User: The target is an EthD domain-containing protein from Xanthomonadales: MIRLNILYPNTPGTRFDIDYYLATHMPMAKRLFGDVLKEVTLEYGMAGVEPGSPPAYIMSCHMRFESIEAFMDAWSQIGEQLGGDIPNYTDAAPLIQFSRIVPFD

The starting minibinder is: MPKLRRTFRVGDRTYTATMRSVPRFGPNPNQQLIFLVLEDEDGVTDYAFLADDVEFPVSELEAAEAGDEEAFRRLAERVFRRVRRRLEREQ

Backbone model:
Amino acid sequence: MIRLNILYPNTPGTRFDIDYYLATHMPMAKRLFGDVLKEVTLEYGMAGVEPGSPPAYIMSCHMRFESIEAFMDAWSQIGEQLGGDIPNYTDAAPLIQFSRIVPFD
Amino acid sequence: MPKLRRTFRVGDRTYTATMRSVPRFGPNPNQQLIFLVLEDEDGVTDYAFLADDVEFPVSELEAAEAGDEEAFRRLAERVFRRVRRRLEREQ
């Protein structure tokens, strides 16, 4: 099991259309990935930890897949459509990584 | 999108390398990334995105990333040769 982490930095002047993201982009992602996408968690930035500071990220998306290869098989078919939709909701350059899920009790 | 596989017998073990193009992550999906998977008889042992390297021309990587299938094939031959050499050293 792996996670794809997509973090949208909160750089001053960045546009992020949350209504489009939640109403259009993420439903499309869920539809296009189908059963390959096992889980999605979305996190909307609240605040930084210093008093009065803004959050470091506007939005964080965490998607779970069985493996990197399962993700890449899907992405090869849907990535142009899904990635091409990004300018419709943000001009941010998202930070993207794969993460291994580490069990912790 | 291009995808090439090569199977190697190194010693008495079998390895498979798969090289593929995928859309670049983020807002510029018209560009591609070149992704390499290495498997042995027990499953996937390594993943890597190809990056600039002294062992292949930067222009060939850039052409493959732009969708040039002939550049992709030439790059794949260089990569598969390097993978086999690495596996032979690890014997």
């Amino acid at each position: 099991m792996i996670r794809l982490n997509i973090l949208y930095p909160n750089t001053p002047g960045t546009r992020f259309d949350i209504d489009y993201y939640l109403a259009t982009h993420m439903p499309m992602a869920k539809r296009l990935f189908g059963d390959v996408l096992k889980e999605v968690t979305l996190e909307y930035g609240m605040a930084g930890v210093e008093p009065g500071s803004p959050p470091a990220y506007i939005m964080s998306c965490h998607m779970r897949f069985e493996s990197i290869e399962a993700f890449m098989d899907a992405w090869s078919q849907i990535g142009e459509q899904l990635g091409g939709d990004i300018p419709n909701y943000t001009d941010a350059a998202p930070l993207i990584q794969f993460s291994r899920i580490v069990p912790f009790d | 999108m291009p995808k090439l596989r090569r199977t190697f017998r190194v010693g008495d073990r079998t390895y498979t390398a798969t090289m593929r193009s995928v859309p670049r992550f983020g807002p510029n999906p018209n560009q591609q990334l070149i992704f390499l998977v290495l498997e042995d008889e027990d499953g996937v042992t390594d993943y890597a995105f190809l990056a600039d390297d002294v062992e292949f021309p930067v222009s060939e990587l850039e052409a493959a990333e732009a969708g040039d299938e002939e550049a992709f094939r030439r790059l794949a031959e260089r990569v598969f040769r390097r993978v086999r050499r690495r596996l032979e050293r690890e014997q």

How does it sit on the target?

Advisor: All structures and outcomes here are computed predictions, with no experimental check behind them. The binder lays its strands and a loop against a mostly helical surface. Its V22, F35, Y47 and F49 cover a hydrophobic patch formed by the target's I68 and M72, and its R20 makes a salt bridge with target D73. Binder P23 rests against target W75, G79 and E80, with a backbone hydrogen bond to W75. In the loop, F25 meets the target's F71, M72 and W75, P27 meets its I86, and P29 its E80, G83 and G84.

User: What does the swap V37L do to the binder?

Advisor: The score is about level, so the starting design remains the running best. On strand 3, V37 only grazes target E69, while the longer leucine settles against it. That closer fit brings no clear benefit here.

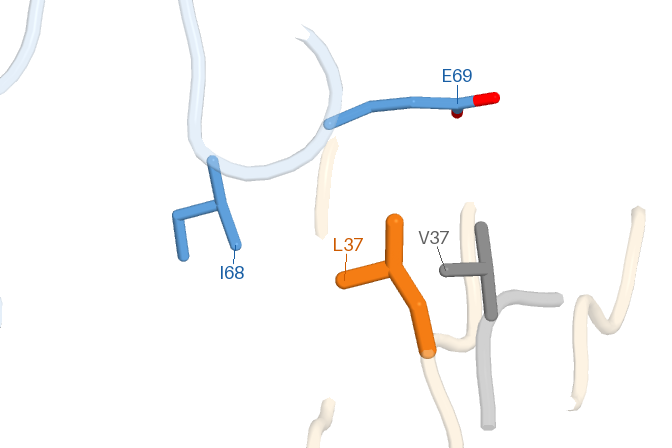
V37L near target I68 and E69, with the old side chain in gray, the new one in orange and target residues in blue. These views use one predicted model apiece and draw its polar contacts as dashes; the description keeps to bonds found in a majority of the models.

User: What about P29A with Q32H?

Advisor: This design is superior by the score and becomes the running best. In the loop, P29 touches target E80, G83 and G84, whereas alanine keeps only G83. On strand 3, Q32 has no lasting contact, but histidine hydrogen-bonds to target E80. Binder P27 also picks up target P87. The new hydrogen bond could explain the gain, as could a less constrained loop, but the swaps arrive together and neither can take the credit.

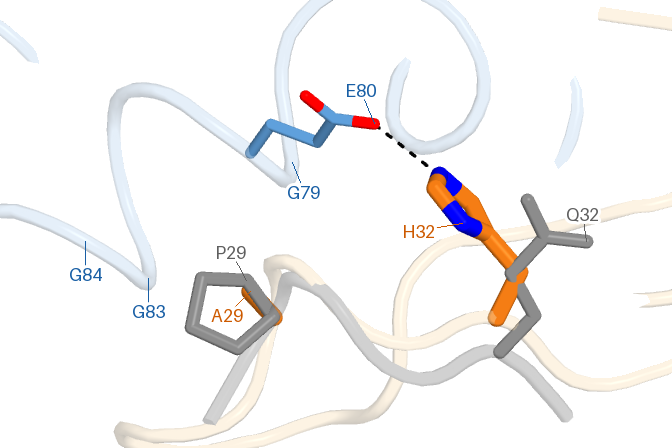
P29A and Q32H beside target G79, E80, G83 and G84.

User: On that design, how do R20M and F25M fare?

Advisor: The pair is predicted to bind more tightly, and both carry into the new running best. In the preceding design, R20 on strand 2 forms salt bridges with target E69 and D73 and lies against M72. Methionine keeps just the M72 contact. In the loop, M25 retains the phenylalanine's contacts with target F71, W75, I96 and F98 but lets go of M72, and binder P27 loses P87. Flexible, nonpolar methionines may fit this hydrophobic surface more comfortably, though the contacts alone do not explain the gain.

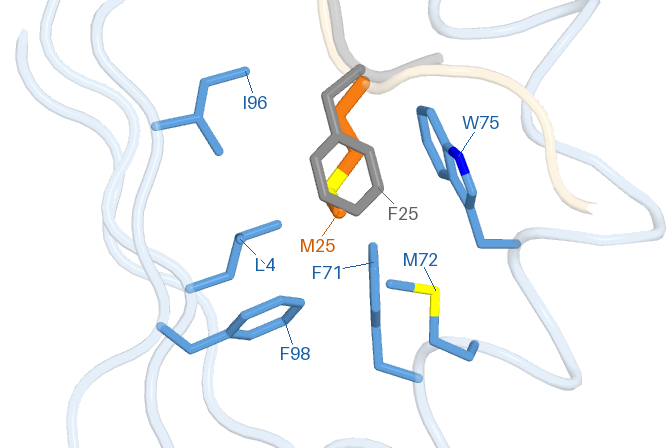
F25M among target L4, F71, M72, W75, I96 and F98.

User: And A29E?

Advisor: It is far inferior by the score. A29 sits against target G83, while glutamate finds no stable partner, and binder H32 stops resting against target E80. A likely reason is that a long, negatively charged side chain suits neither the close approach to a helix glycine nor the acidic E80 nearby.

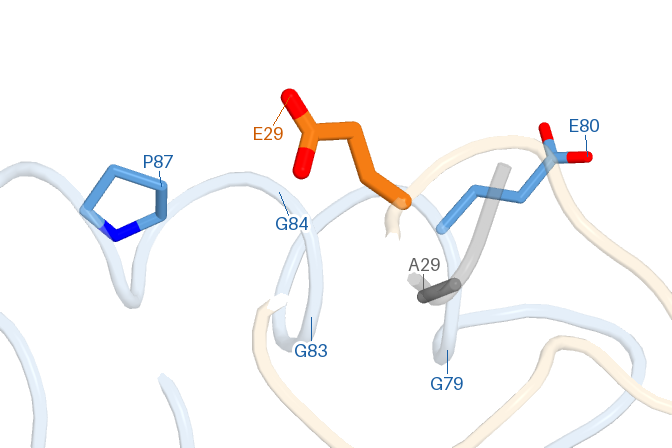
A29E with target G79, E80, G83, G84 and P87.

User: Suppose A29G comes with D53N.

Advisor: Predicted binding is weaker, so the running best stands. Glycine gives up the contact with target G83 and only brushes G79 and E80, although binder P27 regains P87. Loop position 53 has no steady hold on the target as either residue. Removing alanine's methyl group may cost a snug contact and loosen the loop, but D53N could contribute too.

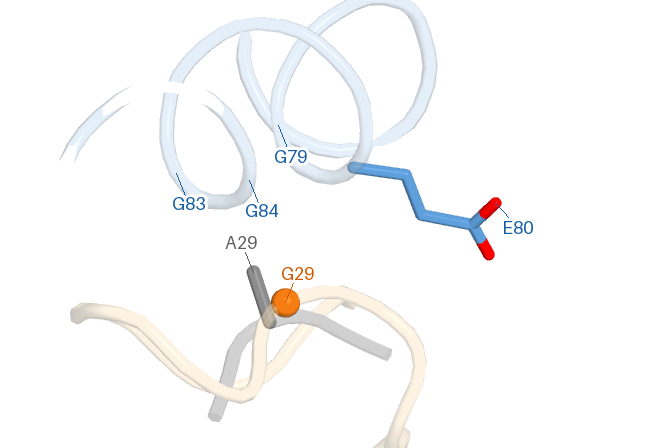
A29G near target G79, E80, G83 and G84.

User: What happens with P23I and P27W?

Advisor: The design is far inferior by the score, and the prediction cannot place it reliably on the target. In the running best, P23 on strand 2 makes the backbone hydrogen bond to target W75 and nestles against W75, S76, G79 and E80, while P27 touches I86. Proline restricts the backbone, so replacing both with larger residues may disturb the loop's shape as well as crowd the site.

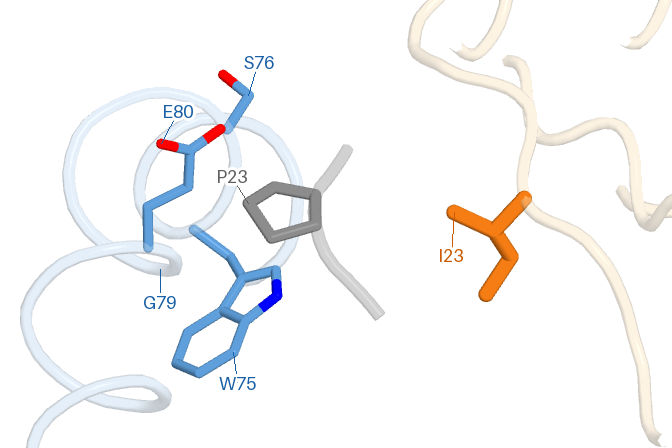
P23I laid onto the earlier design's pose, with target W75, S76, G79 and E80.

User: How about P23L with Y47V?

Advisor: Much weaker binding is predicted, again without a trustworthy pose. Leucine replaces the proline seated by target W75, and valine shortens the strand 4 side chain that reaches target I68. Either could be responsible, although P23 is the position shared with the previous design.

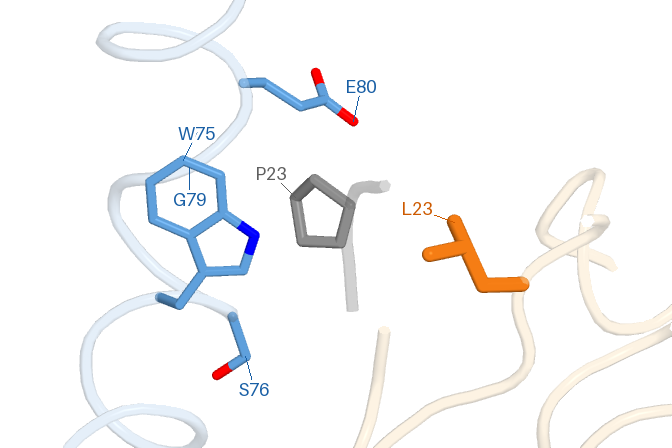
P23L overlaid on the earlier design's pose, beside target W75, S76, G79 and E80.

User: What do F35Y and E39D give?

Advisor: By the score, this design is inferior to the running best. Both swaps are on strand 3. F35 covers target I68 and M72, whereas tyrosine touches M72 and F98 and leaves I68. Binder F49 also loses M72, and binder T18 gains E69. Aspartate at 39, like glutamate, puts a negative charge close to target E69. The tyrosine hydroxyl may unsettle the hydrophobic cluster, though its effect is not isolated.

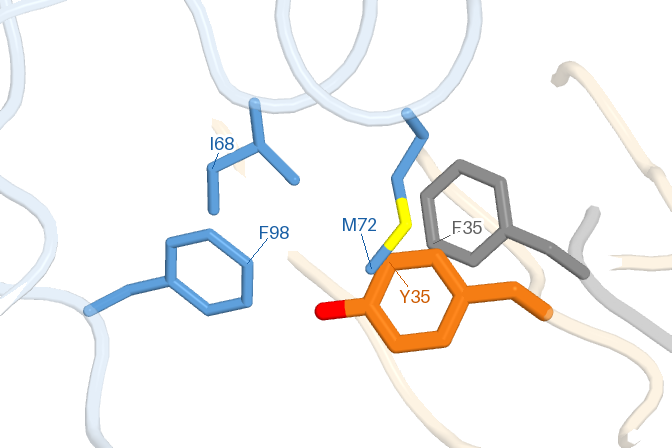
F35Y with target I68, M72 and F98.

User: And M1N together with P27V?

Advisor: The score is essentially unchanged, and neither swap is kept. M1 lies against target S76, and asparagine preserves that contact while adding a hydrogen bond to the S76 backbone. Valine at 27 trades the proline's contact with target I86 for one with A93. These loop positions may be fairly tolerant, or the effects may cancel.

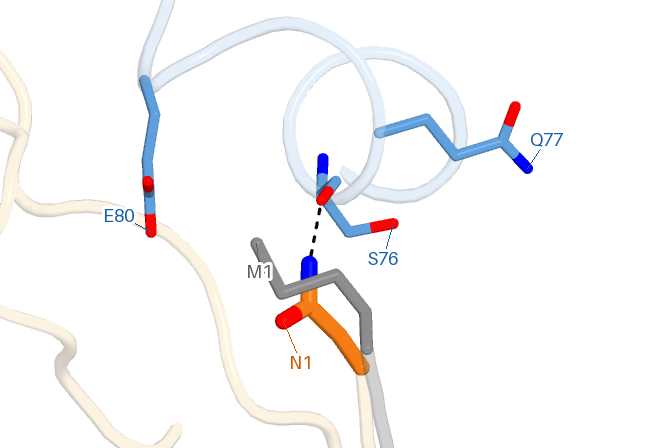
M1N near target S76, Q77 and E80.

User: What comes of R24E with F35I?

Advisor: This design is predicted to bind far more weakly, and its placement is uncertain. Loop residue R24 only skims target W75, whereas F35 sits firmly on I68 and M72. Isoleucine is hydrophobic but may be too short to replace the ring. The charge reversal at 24 could also hurt on a surface with several acidic residues.

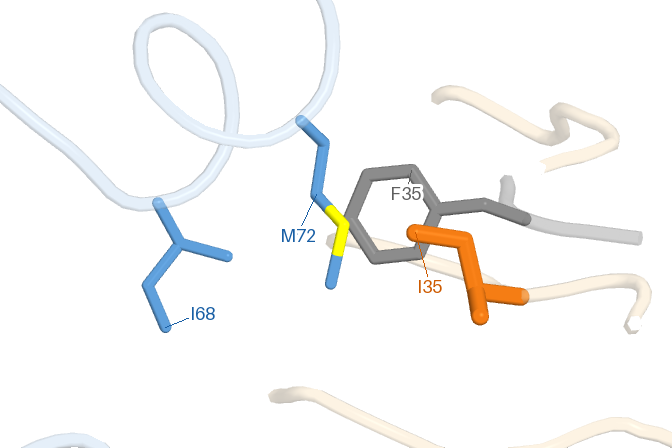
F35I next to target I68 and M72.

User: What if those positions take R24M and F35G?

Advisor: The result is far inferior by the score, with no dependable pose. Position 24 is now neutral, so an added negative charge is not needed for such a drop. Glycine strips away the ring covering target I68 and M72, and it also tends to destabilize strands. That points toward F35, although both designs also give up R24.

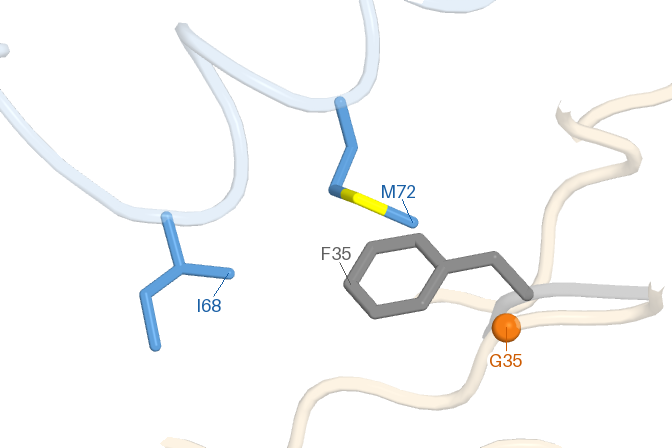
F35G beside target I68 and M72.

User: How does K3R with G26Q compare?

Advisor: It is inferior by the score. On strand 1, arginine keeps the lysine's salt bridge with target D73. In the loop, G26 lightly touches target G83, I86 and I96, while glutamine brushes A93 and P94 instead, and binder P23 loses S76. Since the salt bridge survives, one plausible reading is that the loop needs glycine's backbone freedom, but K3R cannot be ruled out.

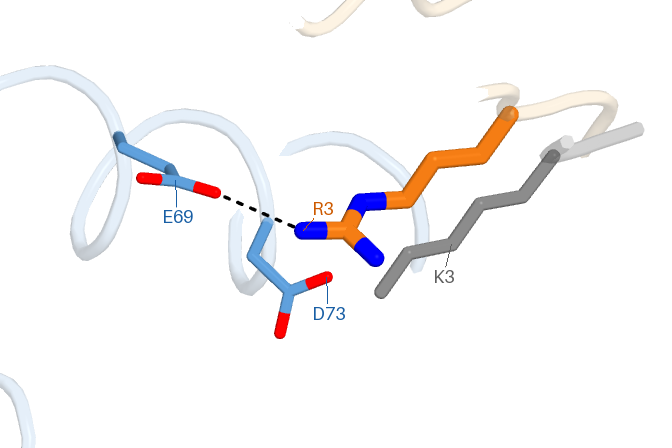
K3R with target E69 and D73.

User: What about V22F alone?

Advisor: Predicted binding is far weaker, and no reliable pose emerges. V22 on strand 2 fits against target M72, and this time a single swap accounts for the drop. Phenylalanine is also hydrophobic, so the likely problem is size: its ring may not fit where the binder lies close to the helix.

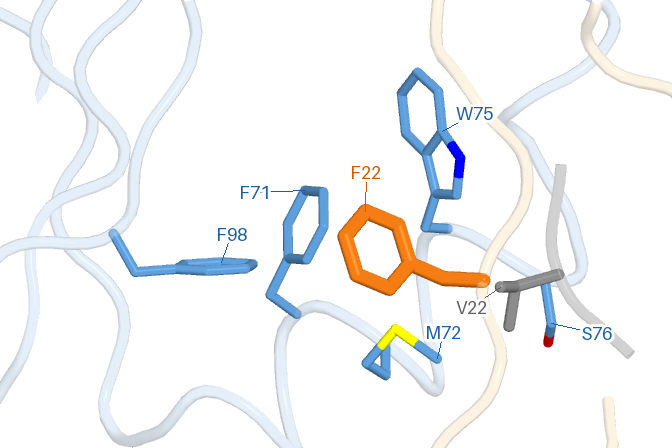
V22F among target F71, M72, W75, S76 and F98.

User: And H32G with F35H?

Advisor: The score marks it as far inferior, and where it sits is unresolved. Glycine removes the side chain that hydrogen-bonds to target E80. Histidine at 35 keeps a ring, but a smaller and more polar one, which probably suits target I68 and M72 poorly. With both strand 3 positions changed, the loss cannot be assigned to either.

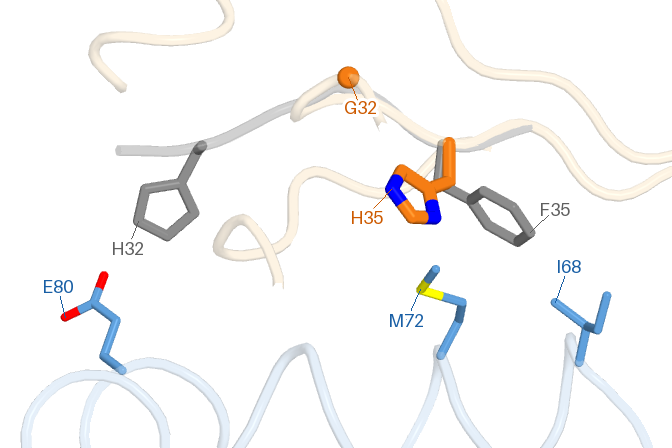
F35H and H32G laid onto the earlier design's pose, with target I68, M72 and E80.

User: How do P23V and G26T do?

Advisor: They are predicted to make binding much weaker, leaving no credible pose. Two branched side chains replace the proline against target W75 and the glycine that skirts G83, I86 and I96. Every design replacing P23 drops sharply, which suggests that its compact, rigid ring matters, although each also carries another swap.

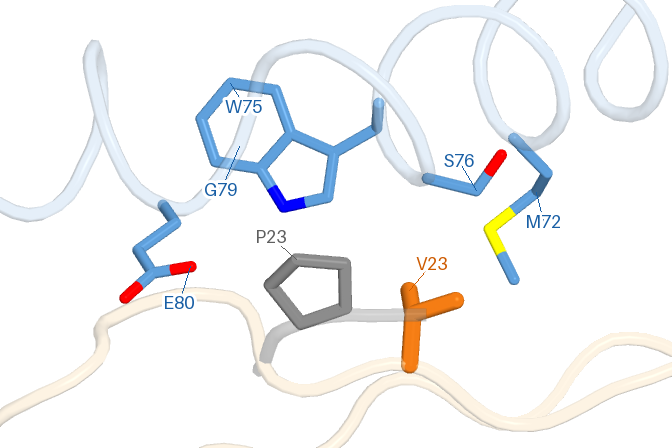
P23V near target M72, W75, S76, G79 and E80.

User: What does V37L do on the current running best?

Advisor: Here it is superior by the score, and this design becomes the running best. Valine touches only target E69, while leucine reaches I68 as well. Elsewhere, binder K3 gains a salt bridge with E69, M20 meets D73, and Y47 meets F98. The longer side chain seems to extend the hydrophobic cluster over I68. The same swap makes no clear difference in the starting design, so its value appears to depend on the rest of the binder.

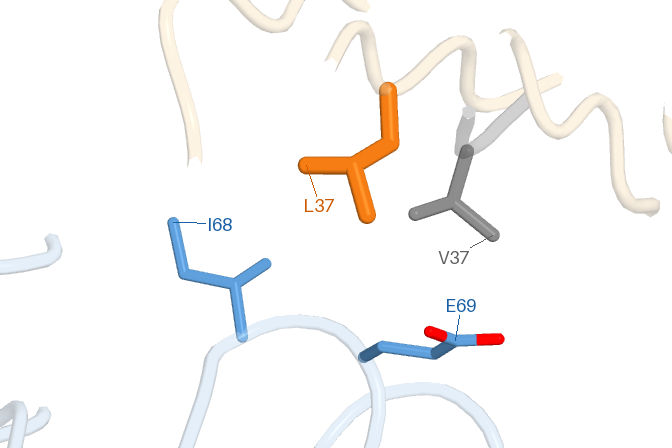
V37L with target I68 and E69.

User: With that leucine in place, what about R5K and Y47L?

Advisor: Tighter binding is predicted, and both swaps join the running best. On strand 1, lysine preserves the arginine's salt bridge with target E69. On strand 4, leucine keeps the tyrosine's contact with target I68 but gives up F98, which binder F49 now touches. Binder M20 loses D73. A smaller, wholly nonpolar residue at 47 may let the cluster settle, but the contacts do not show which swap helps.

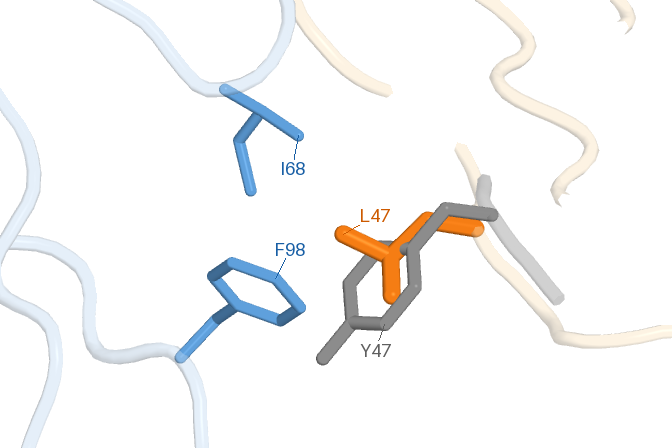
Y47L beside target I68 and F98.

User: Which design is best overall?

Advisor: That last one, which is far superior to the start by the score and has a confidently predicted interface. It carries R5K, R20M, F25M, P29A, Q32H, V37L and Y47L.

Its sequence is: MPKLKRTFRVGDRTYTATMMSVPRMGPNANQHLIFLLLEDEDGVTDLAFLADDVEFPVSELEAAEAGDEEAFRRLAERVFRRVRRRLEREQ

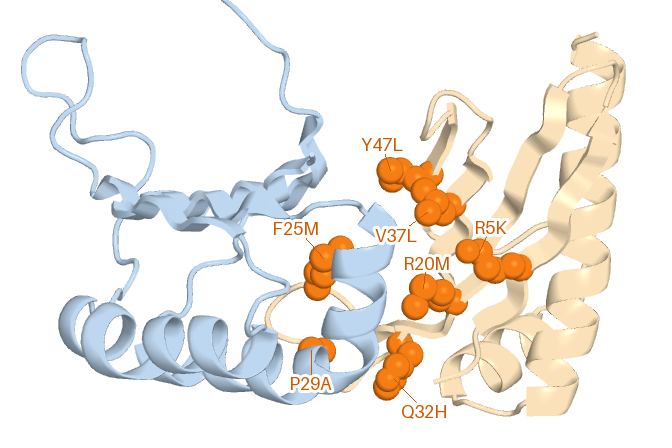
The whole final complex, with the target in pale blue, the binder in pale orange and side chains that differ from the start as orange spheres.

User: So what does this target want from a binder?

Advisor: The predictions favor a closely fitted hydrophobic face over the target's I68, M72 and F98. That means phenylalanine at binder positions 35 and 49, a small valine at 22, methionine at 20, and leucine at 37 and 47. They also favor P23 against target W75, followed by a loop with M25 reaching the hydrophobic group around F71 and I96, glycine at 26, and a small alanine at 29 against G83. Around this core, binder K3 and K5 answer the target's acidic E69 and D73, and H32 hydrogen-bonds to its E80.

The clearest things to avoid are a bulky ring at binder position 22 and glutamate at 29, since each lowers predicted binding sharply on its own. Designs replacing P23, G26 or F35 also consistently fare worse, so the predictions favor keeping them, with the caution that those swaps always come paired with another.